User: The target is a TY-Chap N-terminal domain-containing protein from Nocardia nova: MDEVVALVRRTLAATTGDGDDVAVLTAGAGFVQWLGYPDAVQIEITHPALAQRKSWWRRSSPPNPLREAKIAALTDLGFTQGPVNYGREISTTELDWDQIAAIIASVLDRVLDVRDADSISIETF

The starting antibody Fv is: VH: EVQLVESGGGLVQPGGSLRLSCAASGFKRKIKNIHWVRQAPGKGLEWVASINTEDGSTSYADSVKGRFTISADTSKNTAYLQMNSLRAEDTAVYYCARFIGLIAVNGVINFGMYWGQGTLVTVSS VL: DIQMTQSPSSLSASVGDRVTITCRASQSVDYNAVAWYQQKPGKAPKLLIYSASYRRSGVPSRFSGSRSGTDFTLTISSLQPEDFATYYCQQSESSSTVTFGQGTKVELK

Co-folded model of the target and the binder:
């Protein structure tokens, strides 16, 4: 996890400086992406296990323990469901960049099941 | 300081040609998603064309298809709009914009993060 | 192929008023592929809202975006003098193509 935190921290530094840049960290079927600002970051997460399968004959899906566990992890980390993805905006008046990196690394661990930094594919724009 | 600067606008007769340039500076990344958006005097915004500089793919509005060509020179961090067979209805301020794409479950959310100040094209006899 | 119908085309309001602008997509969308822009005369558009509800950094909290079905709404909770401008919605769900609404001009009453 220290290697994942370090990777996230470097990626934040590269995408929150002078420009409004995007980072997308893909692991398996899920991703964490963010839009970076000098003093804030808007983070979004998605994973297929977070999807609620709906059918034409049901108003709500039956309980899914894997989905519920990932939602609980996101809630514990301060994320809320937006209209599409789970997200959180964090300002550097609230947390410093090292703390923000630790939160993103915890999402990668608990939601995307990342065990090692080499499993993360990074794109920045 | 990030900037997009359009140039090449002017007065041209119907049936004429004009080439617009969009020079990008101050970005840490080479330009990737550049769009042209135009605005006729007193009218709303109309999307014109886009280019993805990584794979060279392009898209055009029906109103300009076959007459306009978008291109880019990533070594100069510059996009171009070649406008041929110009018509009076092409009279507009032409903006270039750097669009940011965020990944969603079923697609990409594109929005214009950075805009130039525009260049005026007047097509009149 | 999604059409964006923006309403109203113009409105007059006083400082302090709550202002609501709506864009309707011609068909259901699977995700919030709507952005909102502010444009003042002689200036380029400025991004306010992306993904239907996220404010760009630096945009005042009086601006908010929401979605209900195919209806996307921009709300200004207490209009300020600097908010008199034209507002555009924009959609791009499934391709590199982009569609703007026709705009809403917000004028001082």
């Amino acid at each position: 996890m220290d290697e994942v935190v370090a990777l996230v921290r470097r990626t934040l530094a590269a995408t929150t400086g002078d420009g409004d840049d995007v980072a997308v960290l893909t692991a398996g079927a899920g991703f964490v992406q963010w839009l970076g600002y000098p003093d804030a970051v808007q983070i979004e997460i998605t994973h297929p296990a977070l999807a609620q399968r709906k059918s034409w004959w049901r108003r709500s899906s039956p309980p899914n323990p894997l989905r519920e566990a990932k939602i609980a992890a996101l809630t514990d980390l301060g994320f809320t469901q937006g209209p599409v993805n789970y997200g959180r905006e964090i300002s550097t008046t609230e947390l410093d960049w090292d703390q923000i990196a630790a939160i993103i690394a915890s999402v990668l661990d608990r939601v995307l099941d990342v065990r090692d930094a080499d499993s993360i594919s990074i794109e920045t724009f | 300081e990030v900037q997009l600067v359009e140039s090449g606008g002017g007065l041209v007769q119907p049936g004429g040609s004009l080439r617009l340039s969009c020079a990008a500076s101050g970005f840490k990344r080479k330009i990737k998603n550049i769009h042209w958006v135009r605005q006729a005097p007193g009218k709303g915004l109309e999307w014109v064309a886009s280019i993805n500089t990584e794979d060279g793919s392009t898209s055009y509005a029906d109103s300009v298809k076959g007459r306009f060509t978008i291109s880019a020179d990533t070594s100069k961090n510059t996009a171009y709009l070649q406008m041929n067979s110009l018509r009076a209805e092409d009279t507009a301020v032409y903006y270039c914009a750097r669009f940011i794409g965020l990944i969603a479950v079923n697609g990409v959310i594109n929005f214009g993060m950075y805009w130039g100040q525009g260049t005026l094209v007047t097509v009149s006899s | 192929d999604i059409q964006m119908t923006q309403s109203p085309s113009s409105l007059s309001a006083s400082v302090g008023d709550r202002v609501t602008i709506t864009c309707r997509a011609s068909q259901s969308v699977d995700y919030n592929a709507v952005a909102w822009y502010q444009q003042k005369p002689g200036k380029a558009p400025k991004l306010l809202i992306y993904s239907a509800s996220y404010r760009r950094s630096g945009v005042p909290s009086r601006f908010s975006g929401s979605r209900s079905g195919t209806d996307f709404t921009l709300t200004i909770s207490s209009l300020q003098p600097e908010d008199f401008a034209t507002y555009y919605c924009q959609q791009s769900e499934s391709s590199s193509t982009v569609t703007f609404g026709q705009g809403t001009k917000v004028e001082l009453k």

Where do they meet?

Model: The heavy chain's CDR-H3 and the light chain's CDR-L2 region cover target strands bearing hydrophobic V22, V24, F31, L35 and Y37, with acidic D20 and E44 nearby. Binder residues carry H: or L:, target residues have no prefix, and numbering is sequential along each chain. Every structure, gain, loss and tie here is computed rather than measured.

User: How does H:Y114E+L:S53T+L:Y54W fare?

Model: It ranks far lower than the start, which remains our template, the best design so far. Originally H:Y114 hydrogen-bonds to the D20 backbone, L:Y54 rests against Q42 and E44, and L:S53 grazes P83. The candidate has no reliable placement. Glutamate near D20 may be repelled, but that change isn't isolated.

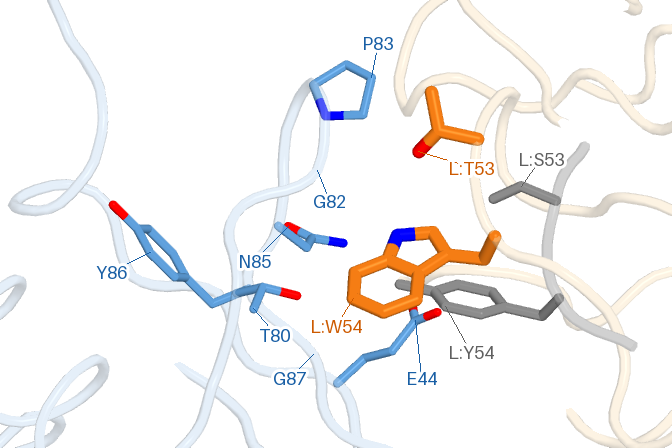
L:Y54W and L:S53T near E44, P83 and N85, with old side chains gray, new ones orange and target residues blue. Throughout, dashed lines are the polar contacts of just the one model drawn; a bond that most other predictions lack is treated as absent in the text.

User: And H:R29L+L:N32D+L:R56E?

Model: Predicted binding is much worse, with no trustworthy pose. The template's H:R29 hydrogen-bonds to T124, and L:R56 pairs with D20. Removing two positive charges and adding two negative ones plausibly suits this acidic target poorly.

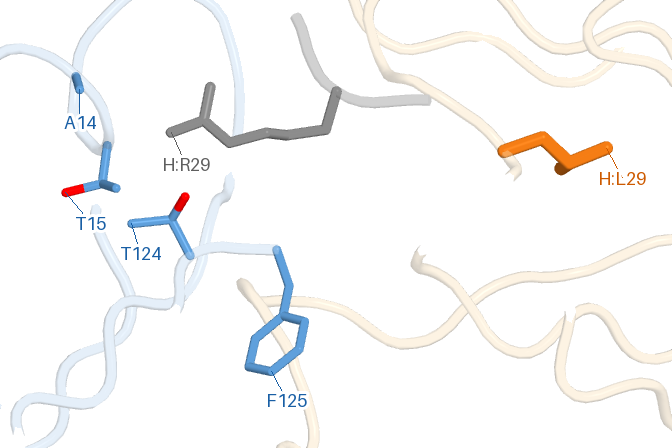
H:R29L laid onto the earlier pose, near A14, T15, T124 and F125.

User: What about L:R56Y alone?

Model: It ranks higher and becomes the template. This CDR-L2 position trades its D20 salt bridge for packing against L35, while H:R98 takes over pairing with D20. The ring probably adds hydrophobic burial without leaving the acid unpartnered.

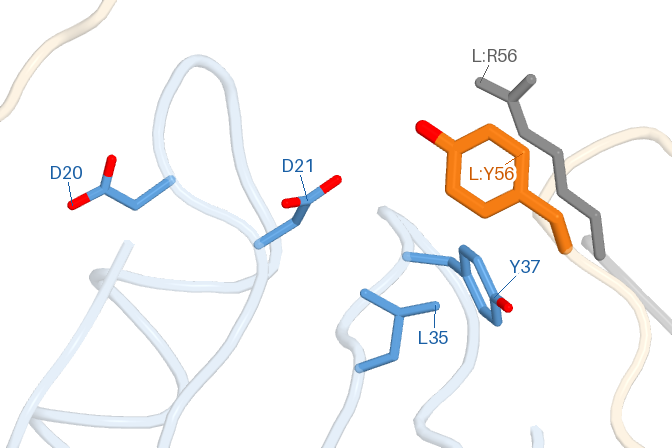
L:R56Y beside D20, D21, L35 and Y37.

User: H:R98Q+L:Y54R?

Model: This candidate ranks lower. L:R54 gains a salt bridge to E44, but H:Q98 loses the one to D20, and the shifted pose breaks another between H:K32 and E123. The new charge pair apparently cannot cover those losses.

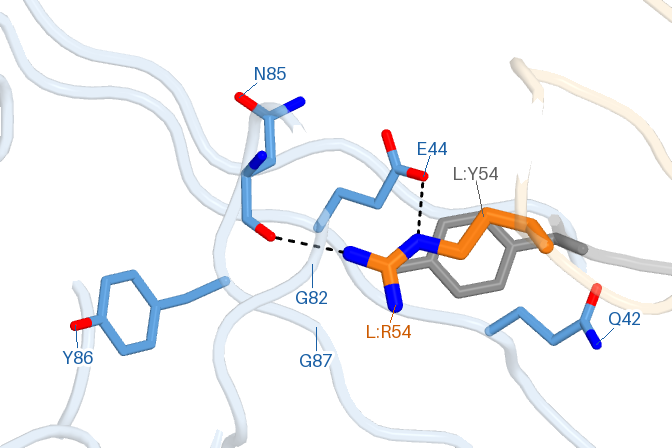
L:Y54R with Q42, E44, N85 and G87.

User: H:R29F+H:A104L+L:N32G?

Model: It is predicted to bind worse. H:L104 settles against V84 and L:G32 brushes it, but H:F29 gives up arginine's hold on T124. Salt bridges to D20 and E123 also disappear, which may outweigh the added packing.

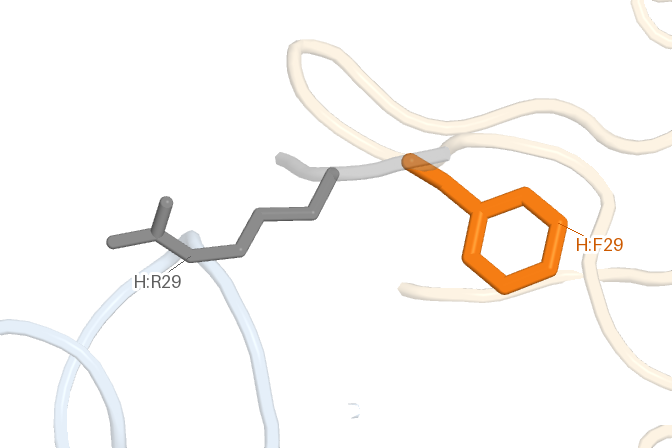
H:R29F, with the old binder laid onto the new pose and no target residue close enough to draw.

User: What does H:R29F+L:Y54I do?

Model: The ranking is about level, so the template stays. H:F29 again leaves T124, and L:I54 keeps Q42 but loses E44. As the pose moves, H:L102 reaches V22 and H:R98 switches to D21, possibly compensating.

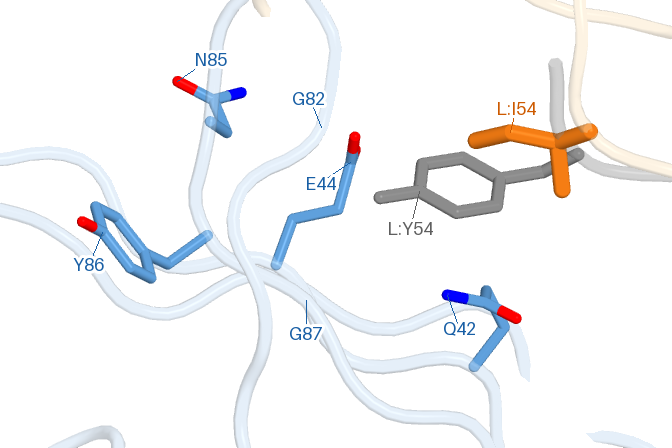
L:Y54I near Q42, E44 and N85.

User: H:I100G+L:S53T?

Model: That ranks far lower. L:T53 meets P83 as serine does, whereas glycine removes the CDR-H3 side chain lying against V22. Lost packing and a floppier loop are the likelier causes, though the changes come together.

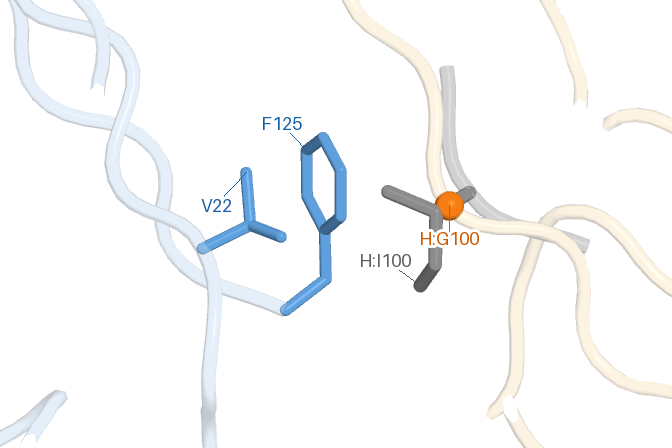
H:I100G beside V22 and F125.

User: How about H:I103R+H:V108Y+H:M113N?

Model: Predicted binding improves, and all three CDR-H3 changes carry forward. H:R103 keeps isoleucine's F31 packing and backbone bond to Q33, adding V24 packing and a hydrogen bond to T26. Arginine's long nonpolar stem and polar tip may suit that mixed surface. H:Y108 has no stable contact and H:N113 loses L35, but individual credit is unresolved.

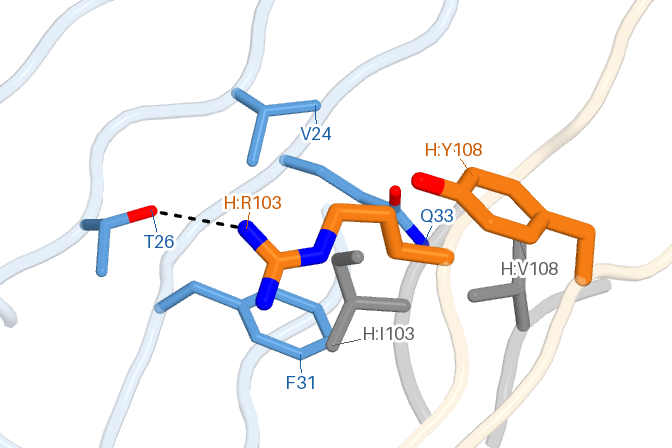
H:I103R and H:V108Y, with V24, T26, F31 and Q33.

User: H:E54H+H:L102N+H:Y114H+L:Y56K?

Model: It ranks much lower and cannot be placed confidently. In the template, H:L102 covers V22 and Q33, and L:Y56 covers L35 and Y37. Polar replacements there probably cost more than any relief from removing H:E54's charge near E123.

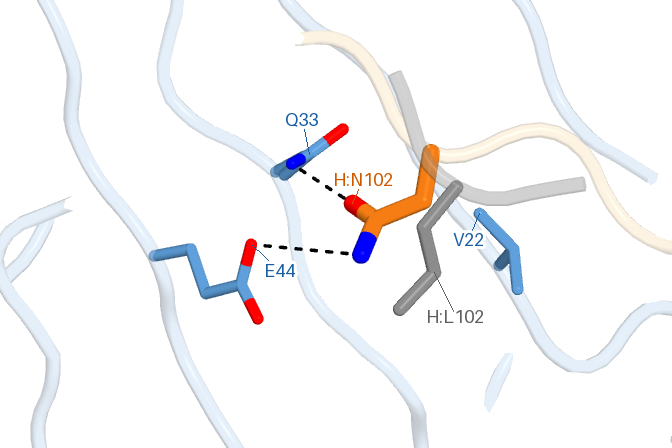
H:L102N near V22, Q33 and E44.

User: H:G101L by itself?

Model: Predicted binding is essentially unchanged, and glycine stays. Leucine, like glycine, only grazes F125, and it also brushes V24. Elsewhere, contacts gained with D20 and T46 seem to offset those lost with D21, V22 and P83.

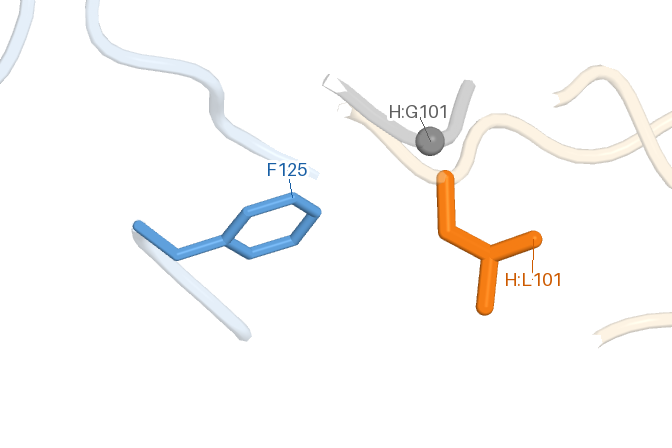
H:G101L beside F125.

User: H:I100W+L:N32Y+L:Y50V?

Model: This is predicted to bind far worse, with no dependable pose. The template residues contact V22, P83 and L35, respectively. The larger rings may crowd the interface, and valine may fall short of L35.

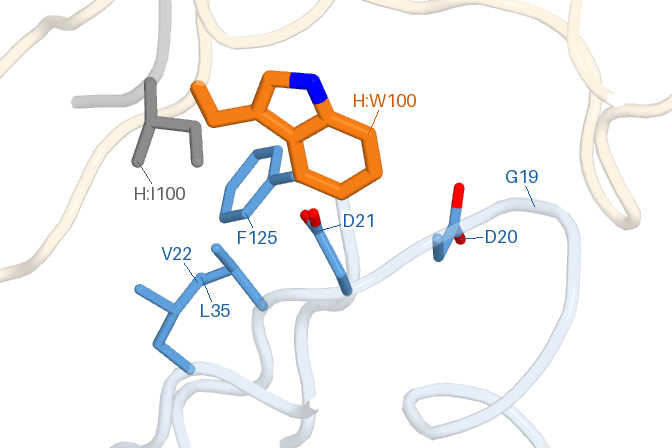
H:I100W among D20, V22, L35 and F125.

User: What happens with H:N106D?

Model: It roughly ties with the template and isn't kept. Neither side chain at this CDR-H3 position steadily touches the target, which probably explains why the charge is tolerated.

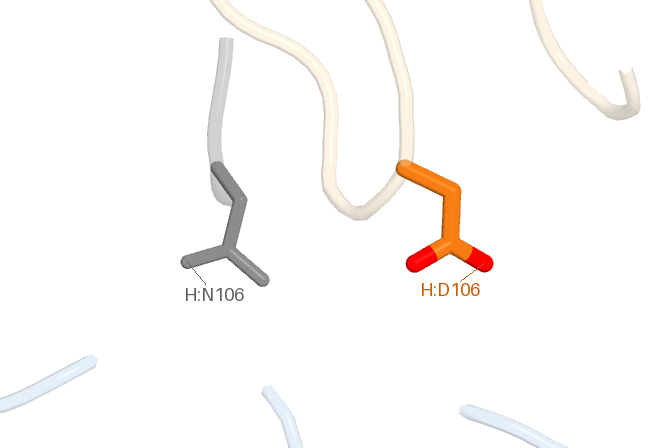
H:N106D, with the old binder overlaid on the new pose and no target residue within drawing range.

User: H:A104S+L:Y50Q?

Model: The candidate ranks far lower. Position H:104 stays peripheral, while framework residue L:50 exchanges L35 packing for a hydrogen bond to Q42, and L:N32 loses P83. A polar bond seems a poor substitute for covering that leucine.

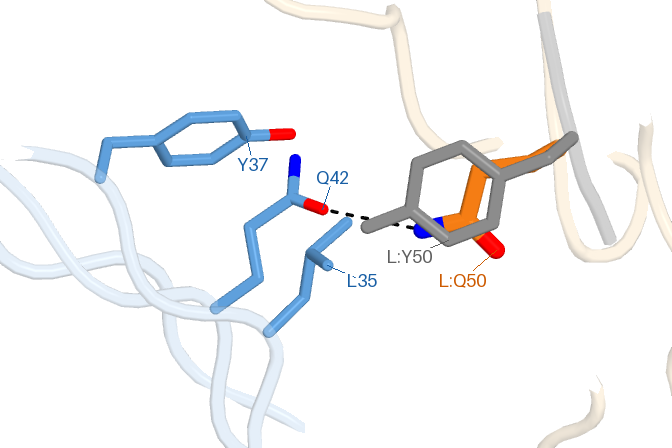
L:Y50Q with L35, Y37 and Q42.

User: H:G101Q+H:R103L?

Model: It ranks higher, giving a new template. H:L103 loses the T26 bond but retains V24, F31 and Q33, and adds a backbone bond to N85. H:Q101 still only skims F125. H:L102 and H:F111 now lie against L35, so the benefit may come from the loop repacking.

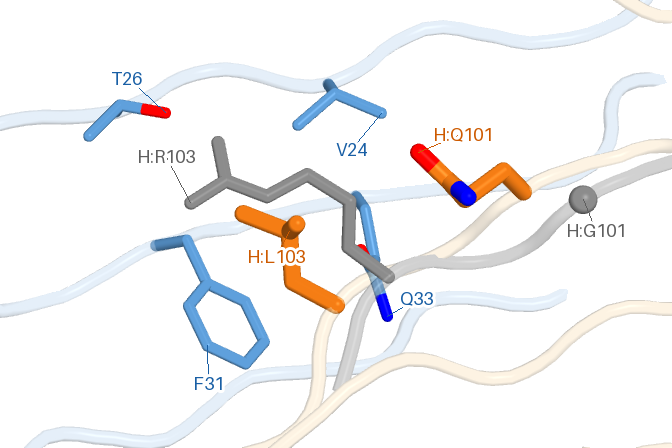
H:R103L and H:G101Q, with V24, T26, F31 and Q33.

User: H:L103R+H:N113G+L:A52L+L:Y54I?

Model: It is predicted to bind better, and all four are kept. H:R103 regains T26 and loses N85. L:I54 holds Q42 and E44 without tyrosine's hydrogen bonds, L:L52 loosens from P83, and H:G113 stays marginal. The pose shifts, bringing CDR-H1 onto D18 and A14. That rearrangement may explain the gain, so arginine isn't established as better than leucine.

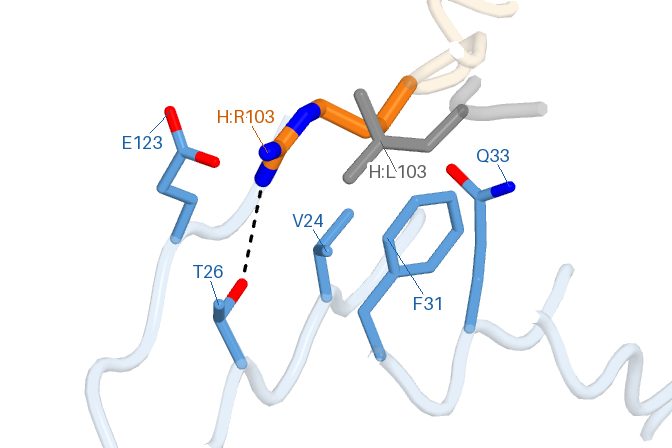
H:L103R near V24, T26, F31, Q33 and E123.

User: Which design is best overall?

Model: That candidate, which ranks far higher than the start: VH: EVQLVESGGGLVQPGGSLRLSCAASGFKRKIKNIHWVRQAPGKGLEWVASINTEDGSTSYADSVKGRFTISADTSKNTAYLQMNSLRAEDTAVYYCARFIQLRAVNGYINFGGYWGQGTLVTVSS VL: DIQMTQSPSSLSASVGDRVTITCRASQSVDYNAVAWYQQKPGKAPKLLIYSLSIRYSGVPSRFSGSRSGTDFTLTISSLQPEDFATYYCQQSESSSTVTFGQGTKVELK

It carries H:G101Q+H:I103R+H:V108Y+H:M113G+L:A52L+L:Y54I+L:R56Y.

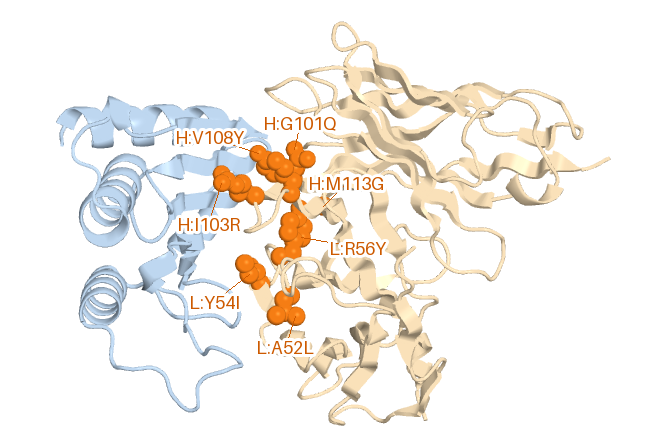
The final complex, with the target pale blue, the binder pale orange and side chains differing from the start as orange spheres.

User: What does this target want from a binder?

Model: The predictions favor hydrophobic cover over the strands. In the best design, H:I100, L:Y50 and L:Y56 surround L35, H:L102 meets V22, and H:103 spans V24 and F31, where either leucine or arginine fits and the backbone bonds to Q33. L:54 accepts tyrosine or isoleucine against Q42 and E44. Only L:R56Y shows a gain in isolation.

They also favor positive partners for the acidic edge, with H:R29, H:K32 and H:R98 engaging the stretch from D18 to D21.

They disfavor adding acids near D20, putting glycine or tryptophan at H:100, and replacing H:L102, L:Y50 or L:Y56 with smaller or more polar side chains. Those warnings are inferences from combined changes.